# Fitting a nanobody to a helical face of a fungal deaminase

How does a protein grip a surface whose side chains are largely at home in water? This site on 2-iminobutanoate/2-iminopropanoate deaminase, from leotiomyceta, is mostly helical and mixes amides and acids with aromatic and aliphatic groups. A binder must repay the cost of stripping water from each polar group it covers.

Target sequence: MPGKTPVNTNKAPKALPGIYNQAIVANGMVFCSGVVALDSDTMKIKEGDVKAHTHDIIQNLTVILEAAGTSLDNAVKVNVFLSDMNDFAAMNEVYMQYWGDIKPCRTCVSVKTLPYNTDVEIECTAVLP

Starting nanobody (VHH) sequence: QVQLQESGGGLVQAGGSLRLSCTTSGRTSSIFAVSWFRQAPGEEREFVGAILTLDDYTYYADSVKGRFTISRDNAKNTFYLQMNSLKTEDTAVYYCAAKVKPSASVKPSYYDYWGQGTQVTVSS

A model of the two together, with the target as the first chain:
């Protein structure tokens, strides 16, 4: 195999064909594409606020990481992108629920717009066990 | 330290509805999530849906979305699985399970406590 292996699972929102994969495994690491709270049946952002969307995204990242042979517990870096930094506290209320003692390092920034004009997008990088 | 007991299983015709209950006791304040799983004969346990106890966020397997709803009654320490528009393929033993450590995984190995199961049979 080349030095990288694609990850694409039907249990999470599909990546755009011909553009990117849900994740890539390389060098004992798993690199995930950014995830938004997309309803895979309608291709629209799911109902709810930034809290519901953060829950959905972390669950889909977990599905993708498990398909890659690792777990959310093995995440080492997380990037959070908000369309409005006023959502920082609400996003954190949900985000903090999902981590054990050794939290991944994190960057959180606001951006002008996100895909589908949504409120939050999250990507992560993990190690293989 | 946590006990779970399912009830409400039975026989129902396709298209019908049934509500399962999961009563919790013991150190119930330690529970991060309660989930429902099901197992048909000869198959692996399958995730059905979950509720997170901090904010009551719910999520479901694709096979039951729109038909099944999870809720809770904190006064009774009870979680419910409302099953509507039942299909014969929903026939299974249904388990409630609880996990203590935070996790978004739906794998059975992440769940610390399990009920004994309740049979649901959907006839055509």

Every structure and binding outcome here comes from computation rather than experiment. Numbering runs sequentially along each chain, without an antibody scheme. Each design modifies the best one so far, called the working design.

## p.Tyr57Gln

In the binder's CDR2 loop, Tyr57 rests against target Ala52 and His55. Would glutamine here be a gain or a loss for binding?

A large predicted loss. The model finds no reliable placement for the nanobody, perhaps because a flexible amide cannot replace the ring's broad surface. Tyr57 stays.

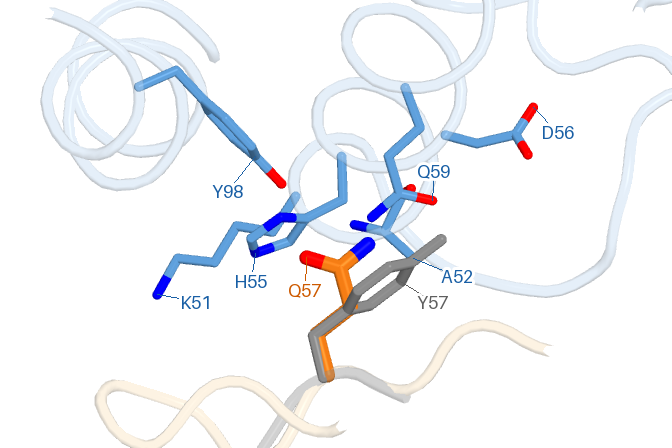
Binder p.Tyr57Gln overlaid on the earlier pose, with the old side chain gray, the new one orange, and target residues including Ala52 and His55 blue. These views use one predicted model apiece and draw its polar contacts as dashes; only those that persist from model to model count as bonds in the text.

## p.Asp55Leu and p.Lys107His

Binder Asp55, in CDR2, hydrogen-bonds to target His55 and Gln97, while Lys107, in CDR3, lies against target Glu66. Would leucine and histidine be expected to raise or lower binding?

Lower it sharply, most likely, with no dependable pose remaining. Leucine's side chain cannot hydrogen-bond, and a mostly neutral histidine offers glutamate less attraction than lysine does. Either could be responsible, and both are dropped.

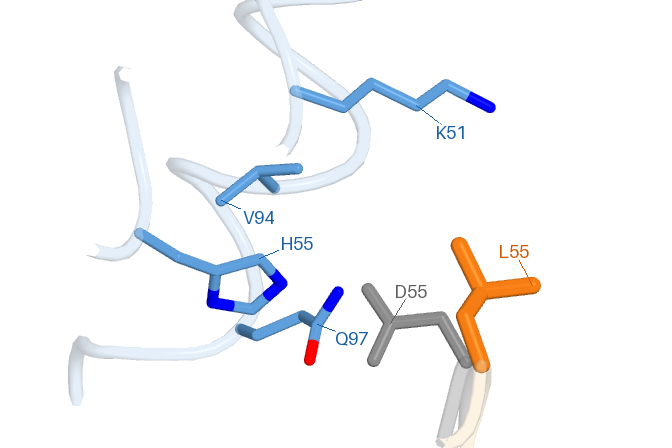
Binder p.Asp55Leu overlaid on the earlier pose, near target His55 and Gln97.

## p.Leu52Met and p.Tyr59His

In CDR2, binder Leu52 only grazes target His55, Gln97 and Tyr98, and binder Tyr59 leans on target Gln59. Does binding go up, go down or stay flat with methionine and histidine?

Up, by prediction, and both changes enter the working design. Met52 settles against target His55, while His59 keeps the contact with target Gln59 and adds a hydrogen bond to it. Methionine's flexible reach and histidine's ring nitrogens may both help, but their contributions cannot be separated.

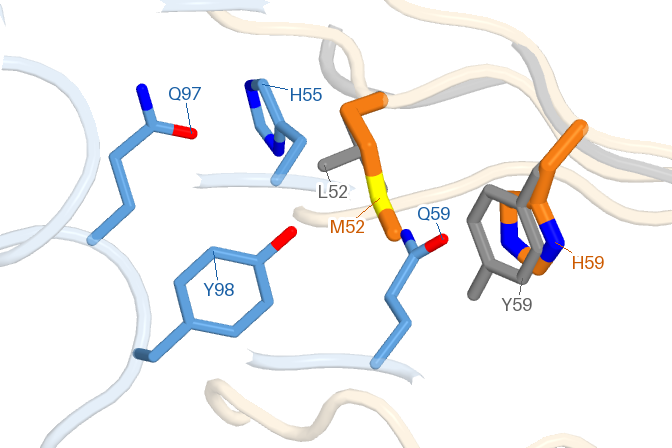
Binder p.Leu52Met and p.Tyr59His with target His55, Gln59, Gln97 and Tyr98.

## p.Asp55Glu and p.Tyr57Phe

Binder Asp55 now touches and hydrogen-bonds to target His55, and binder Tyr57 covers target Ala52 and His55. Would a longer acid and a ring without its hydroxyl be a gain or a loss?

A heavy loss in the model, which cannot settle on a complex. The acid's reach, the hydroxyl or both may matter. Neither change is kept.

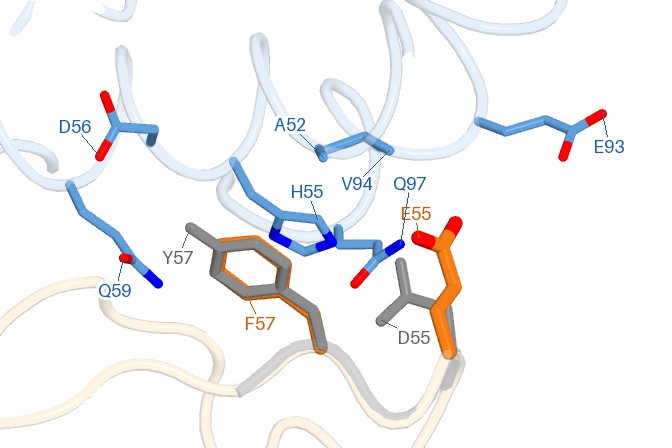
Binder p.Asp55Glu and p.Tyr57Phe overlaid on the earlier pose, near target Ala52, His55 and Gln97.

## p.Met52Glu

Binder Met52 sits against target His55. Should we expect glutamate to raise or lower binding?

Lower it greatly, the prediction says, and no trustworthy pose emerges. The position accommodates leucine and methionine, both nonpolar, so the likely problem is the cost of partly burying a charge. Met52 stays.

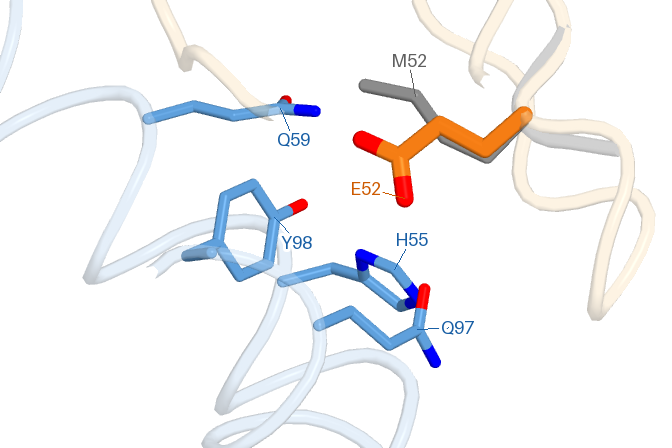
Binder p.Met52Glu overlaid on the earlier pose, near target His55 and Tyr98.

## p.Asp55Tyr

Binder Asp55 holds target His55 through close contact and a hydrogen bond. Up, down or flat: where does binding go with tyrosine?

Far down in the model, leaving the nanobody's placement uncertain. This lone change suggests that a bulky neutral ring cannot stand in for the short carboxylate. Asp55 stays.

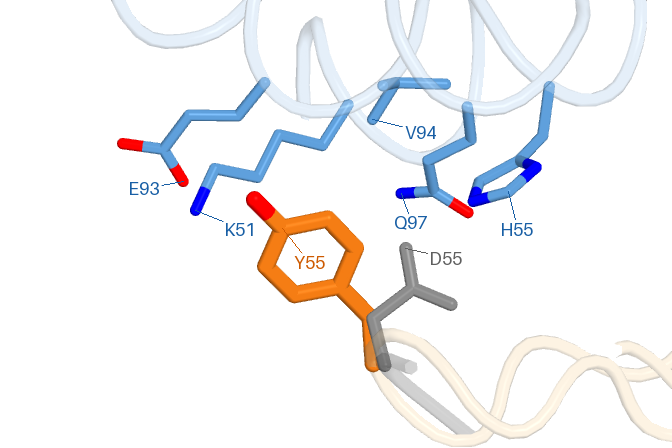
Binder p.Asp55Tyr overlaid on the earlier pose, near target His55, Val94 and Gln97.

## p.Phe32Asn and p.Tyr57His

Binder Phe32, in CDR1, rests on target Gln97, and binder Tyr57 spans target Ala52 and His55. Would asparagine and histidine bring a gain or a loss?

A predicted loss, so both are discarded. Asn32 scarcely reaches target Gln97, and His57 keeps target His55 but loses Ala52. Binder Asp55 also stops packing against target His55. Both smaller side chains probably cover the helices less well, though neither can be blamed alone.

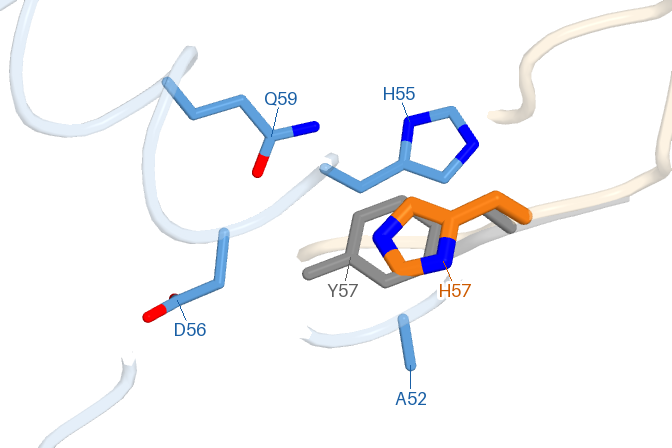
Binder p.Tyr57His with target Ala52, His55, Asp56 and Gln59.

## p.Ala104Gly and p.Tyr110Ser

In CDR3, binder Ala104 nestles against target Gln59, Thr62 and Tyr98, while binder Tyr110 skims target Glu66 and Ser71. Would trimming them to glycine and serine raise or lower binding?

Raise it, the model predicts, and both changes are carried forward. Gly104 only brushes target Gln59, Thr62, Leu72 and Tyr98, and Ser110 has no lasting contact. Binder Phe32 also loosens from target Gln97. These contacts do not explain the gain.

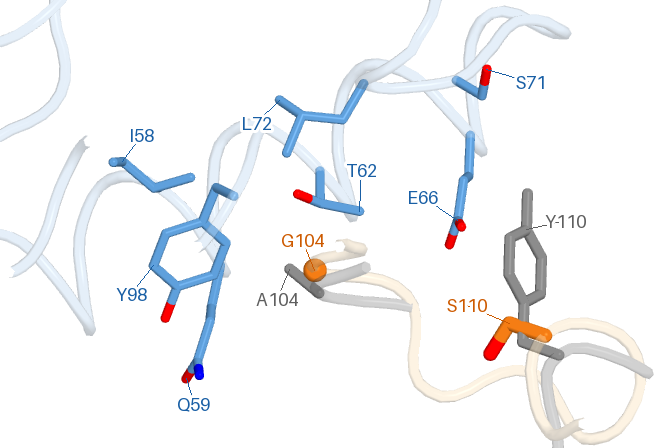
Binder p.Ala104Gly and p.Tyr110Ser near target Thr62, Glu66, Ser71 and Tyr98.

## p.Leu54Lys and p.Ser103Glu

Binder Leu54, in CDR2, lies on target Gln97, and Ser103, in CDR3, lightly touches target Tyr98. Is binding up, down or flat with lysine and glutamate?

Down, as computed, and the pair is dropped. Lys54 still meets target Gln97, but Glu103 sits near the negative charge of target Glu66, and binder Pro102 loses its contact with target Trp99. Repulsion between the acids is a plausible cause, although lysine's share is unknown.

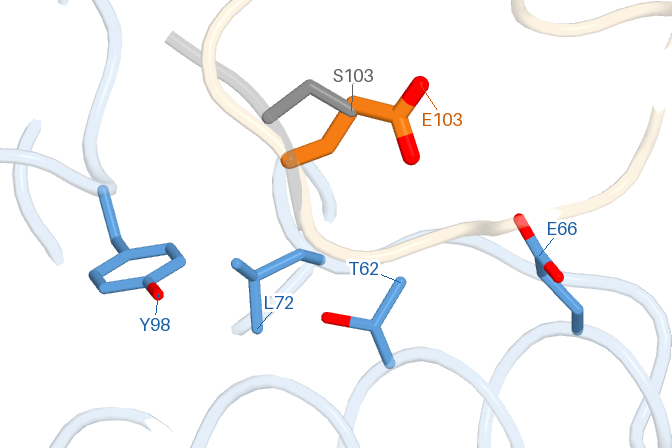
Binder p.Ser103Glu with target Thr62, Glu66, Leu72 and Tyr98.

## p.His59Gln and p.Gly104Ser

Binder His59 presses against and hydrogen-bonds to target Gln59, while binder Gly104 grazes target Gln59, Thr62, Leu72 and Tyr98. Would glutamine and serine be a gain or a loss?

A large modelled loss, with no convincing pose. Glutamine may lack the ring's fixed geometry, or serine may crowd the helices or disturb the loop. The working design keeps His59 and Gly104.

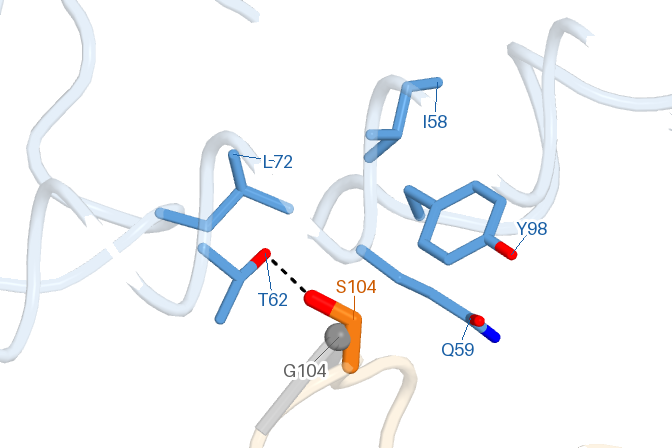
Binder p.Gly104Ser near target Gln59, Thr62, Leu72 and Tyr98.

## p.Tyr57Ser

Binder Tyr57 still lies across target Ala52 and His55. Would serine be expected to raise or lower binding?

Lower it steeply, most likely, and the model again lacks a reliable complex. As with glutamine here, a polar group without the ring seems unable to supply the packing. Tyr57 stays.

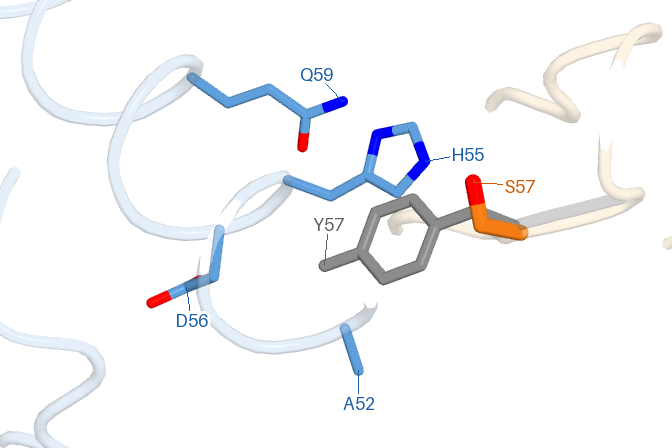
Binder p.Tyr57Ser overlaid on the earlier pose, near target Ala52 and His55.

## p.Asp55Gly and p.Lys107Phe

In the working design, Asp55 touches target His55 and hydrogen-bonds to both it and Gln97, while Lys107 meets target Glu66. Up, down or flat: what follows from glycine and phenylalanine?

Predicted binding goes far down, with no secure placement, so neither change is kept. Glycine removes the hydrogen-bonding side chain, and phenylalanine removes a positive charge beside an acid. Either could account for the fall.

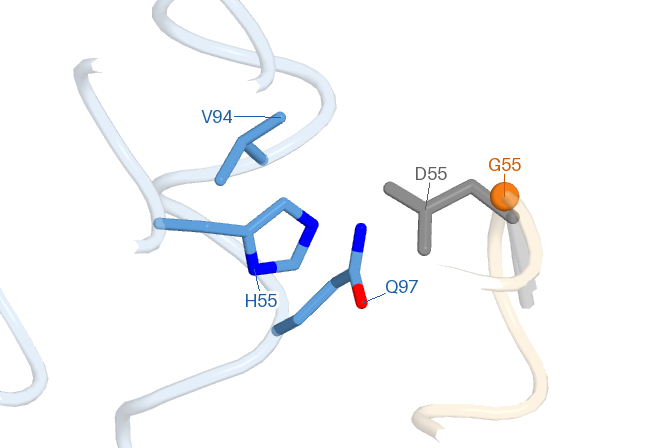
Binder p.Asp55Gly overlaid on the earlier pose, with target His55, Val94 and Gln97.

## p.Phe32Met

Binder Phe32 now makes only glancing contact with target Gln97. Would methionine be a gain or a loss?

A predicted gain, and it joins the working design. Met32 restores packing against target Gln97, and binder Pro102 gains contact with target Gly100. A flexible nonpolar chain probably fits here more easily than a rigid ring or a short, polar asparagine.

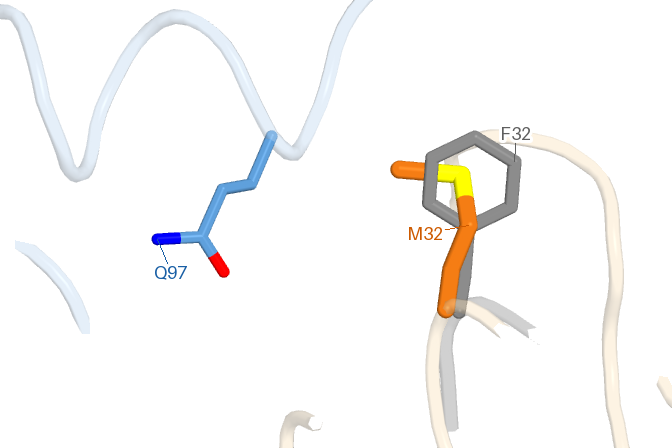
Binder p.Phe32Met beside target Gln97.

## p.Asp55Tyr and p.Tyr57Thr

Binder Asp55 hydrogen-bonds to target His55 and Gln97, and binder Tyr57 contacts target Ala52 and His55. Would tyrosine at the first position and threonine at the second raise or lower binding?

Lower it greatly, by prediction, leaving no credible pose. Tyrosine at 55 is already unfavorable alone, and removing the neighboring ring apparently offers no rescue. Both changes are discarded.

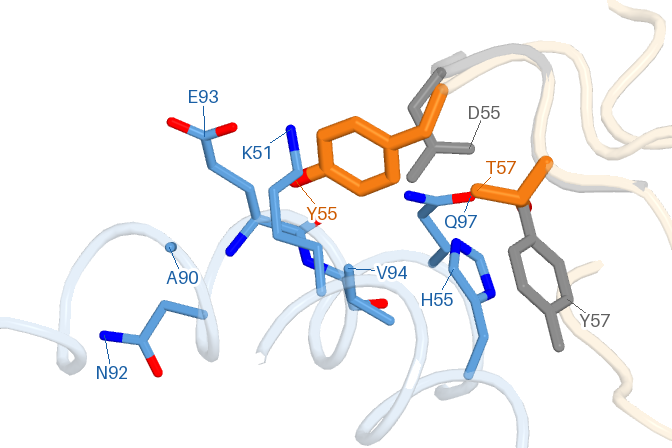
Binder p.Asp55Tyr and p.Tyr57Thr overlaid on the earlier pose, near target His55, Val94 and Gln97.

## p.Leu54Arg

Binder Leu54 rests against target Gln97. Does arginine send binding up, send it down or leave it flat?

Up, in the model, and the change is kept. Arg54 lies against both Met96 and Gln97 of the target, so its length and flat guanidinium group probably add useful surface. Positive charge here is therefore unlikely, by itself, to explain the earlier loss with lysine and glutamate.

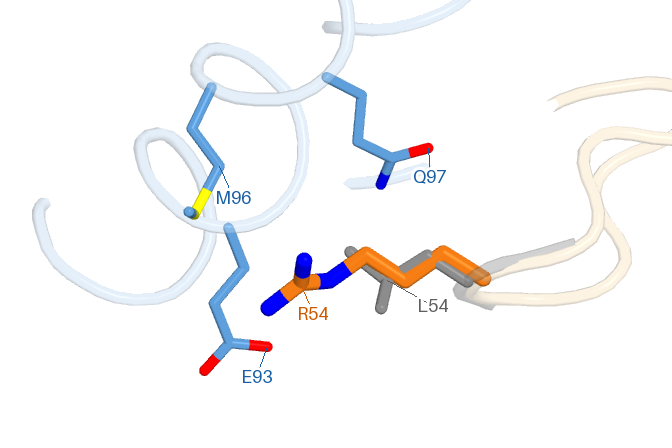
Binder p.Leu54Arg with target Glu93, Met96 and Gln97.

## The resulting nanobody

The best design combines p.Phe32Met, p.Leu52Met, p.Leu54Arg, p.Tyr59His, p.Ala104Gly and p.Tyr110Ser. It is predicted to bind far better than the start, with a confidently modelled interface.

Final sequence: QVQLQESGGGLVQAGGSLRLSCTTSGRTSSIMAVSWFRQAPGEEREFVGAIMTRDDYTHYADSVKGRFTISRDNAKNTFYLQMNSLKTEDTAVYYCAAKVKPSGSVKPSSYDYWGQGTQVTVSS

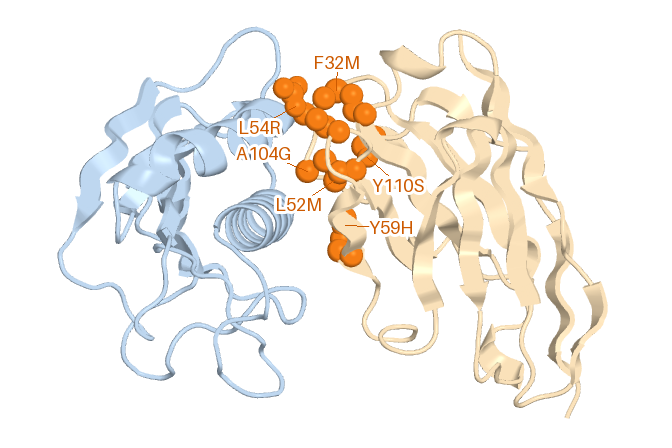
The final complex, with the target pale blue, the binder pale orange, and side chains that differ from the start as orange spheres.

## What this target wants from a binder

The predictions favor a CDR2 fitted around target His55, with a short hydrogen-bonding acid at binder position 55, a tyrosine ring at 57 and a nonpolar chain at 52. Nearby, binder His59 offers a hydrogen bond to target Gln59. Long, flexible side chains suit target Gln97, where binder Met32 and Arg54 each improve predicted binding individually.

In CDR3, Pro102 lies along target Tyr98, Trp99 and Gly100, while Ser105 hydrogen-bonds to target Glu66 and Lys107 rests against that same acid. None of these binder residues is tested alone. Binder Gly104 and Ser110 are favored as a pair, for unclear reasons.

The predictions argue against removing the ring at binder position 57, putting tyrosine at 55 or placing an acid at 52. More tentatively, they discourage other replacements of Asp55, even glutamate, and adding a negative charge near target Glu66.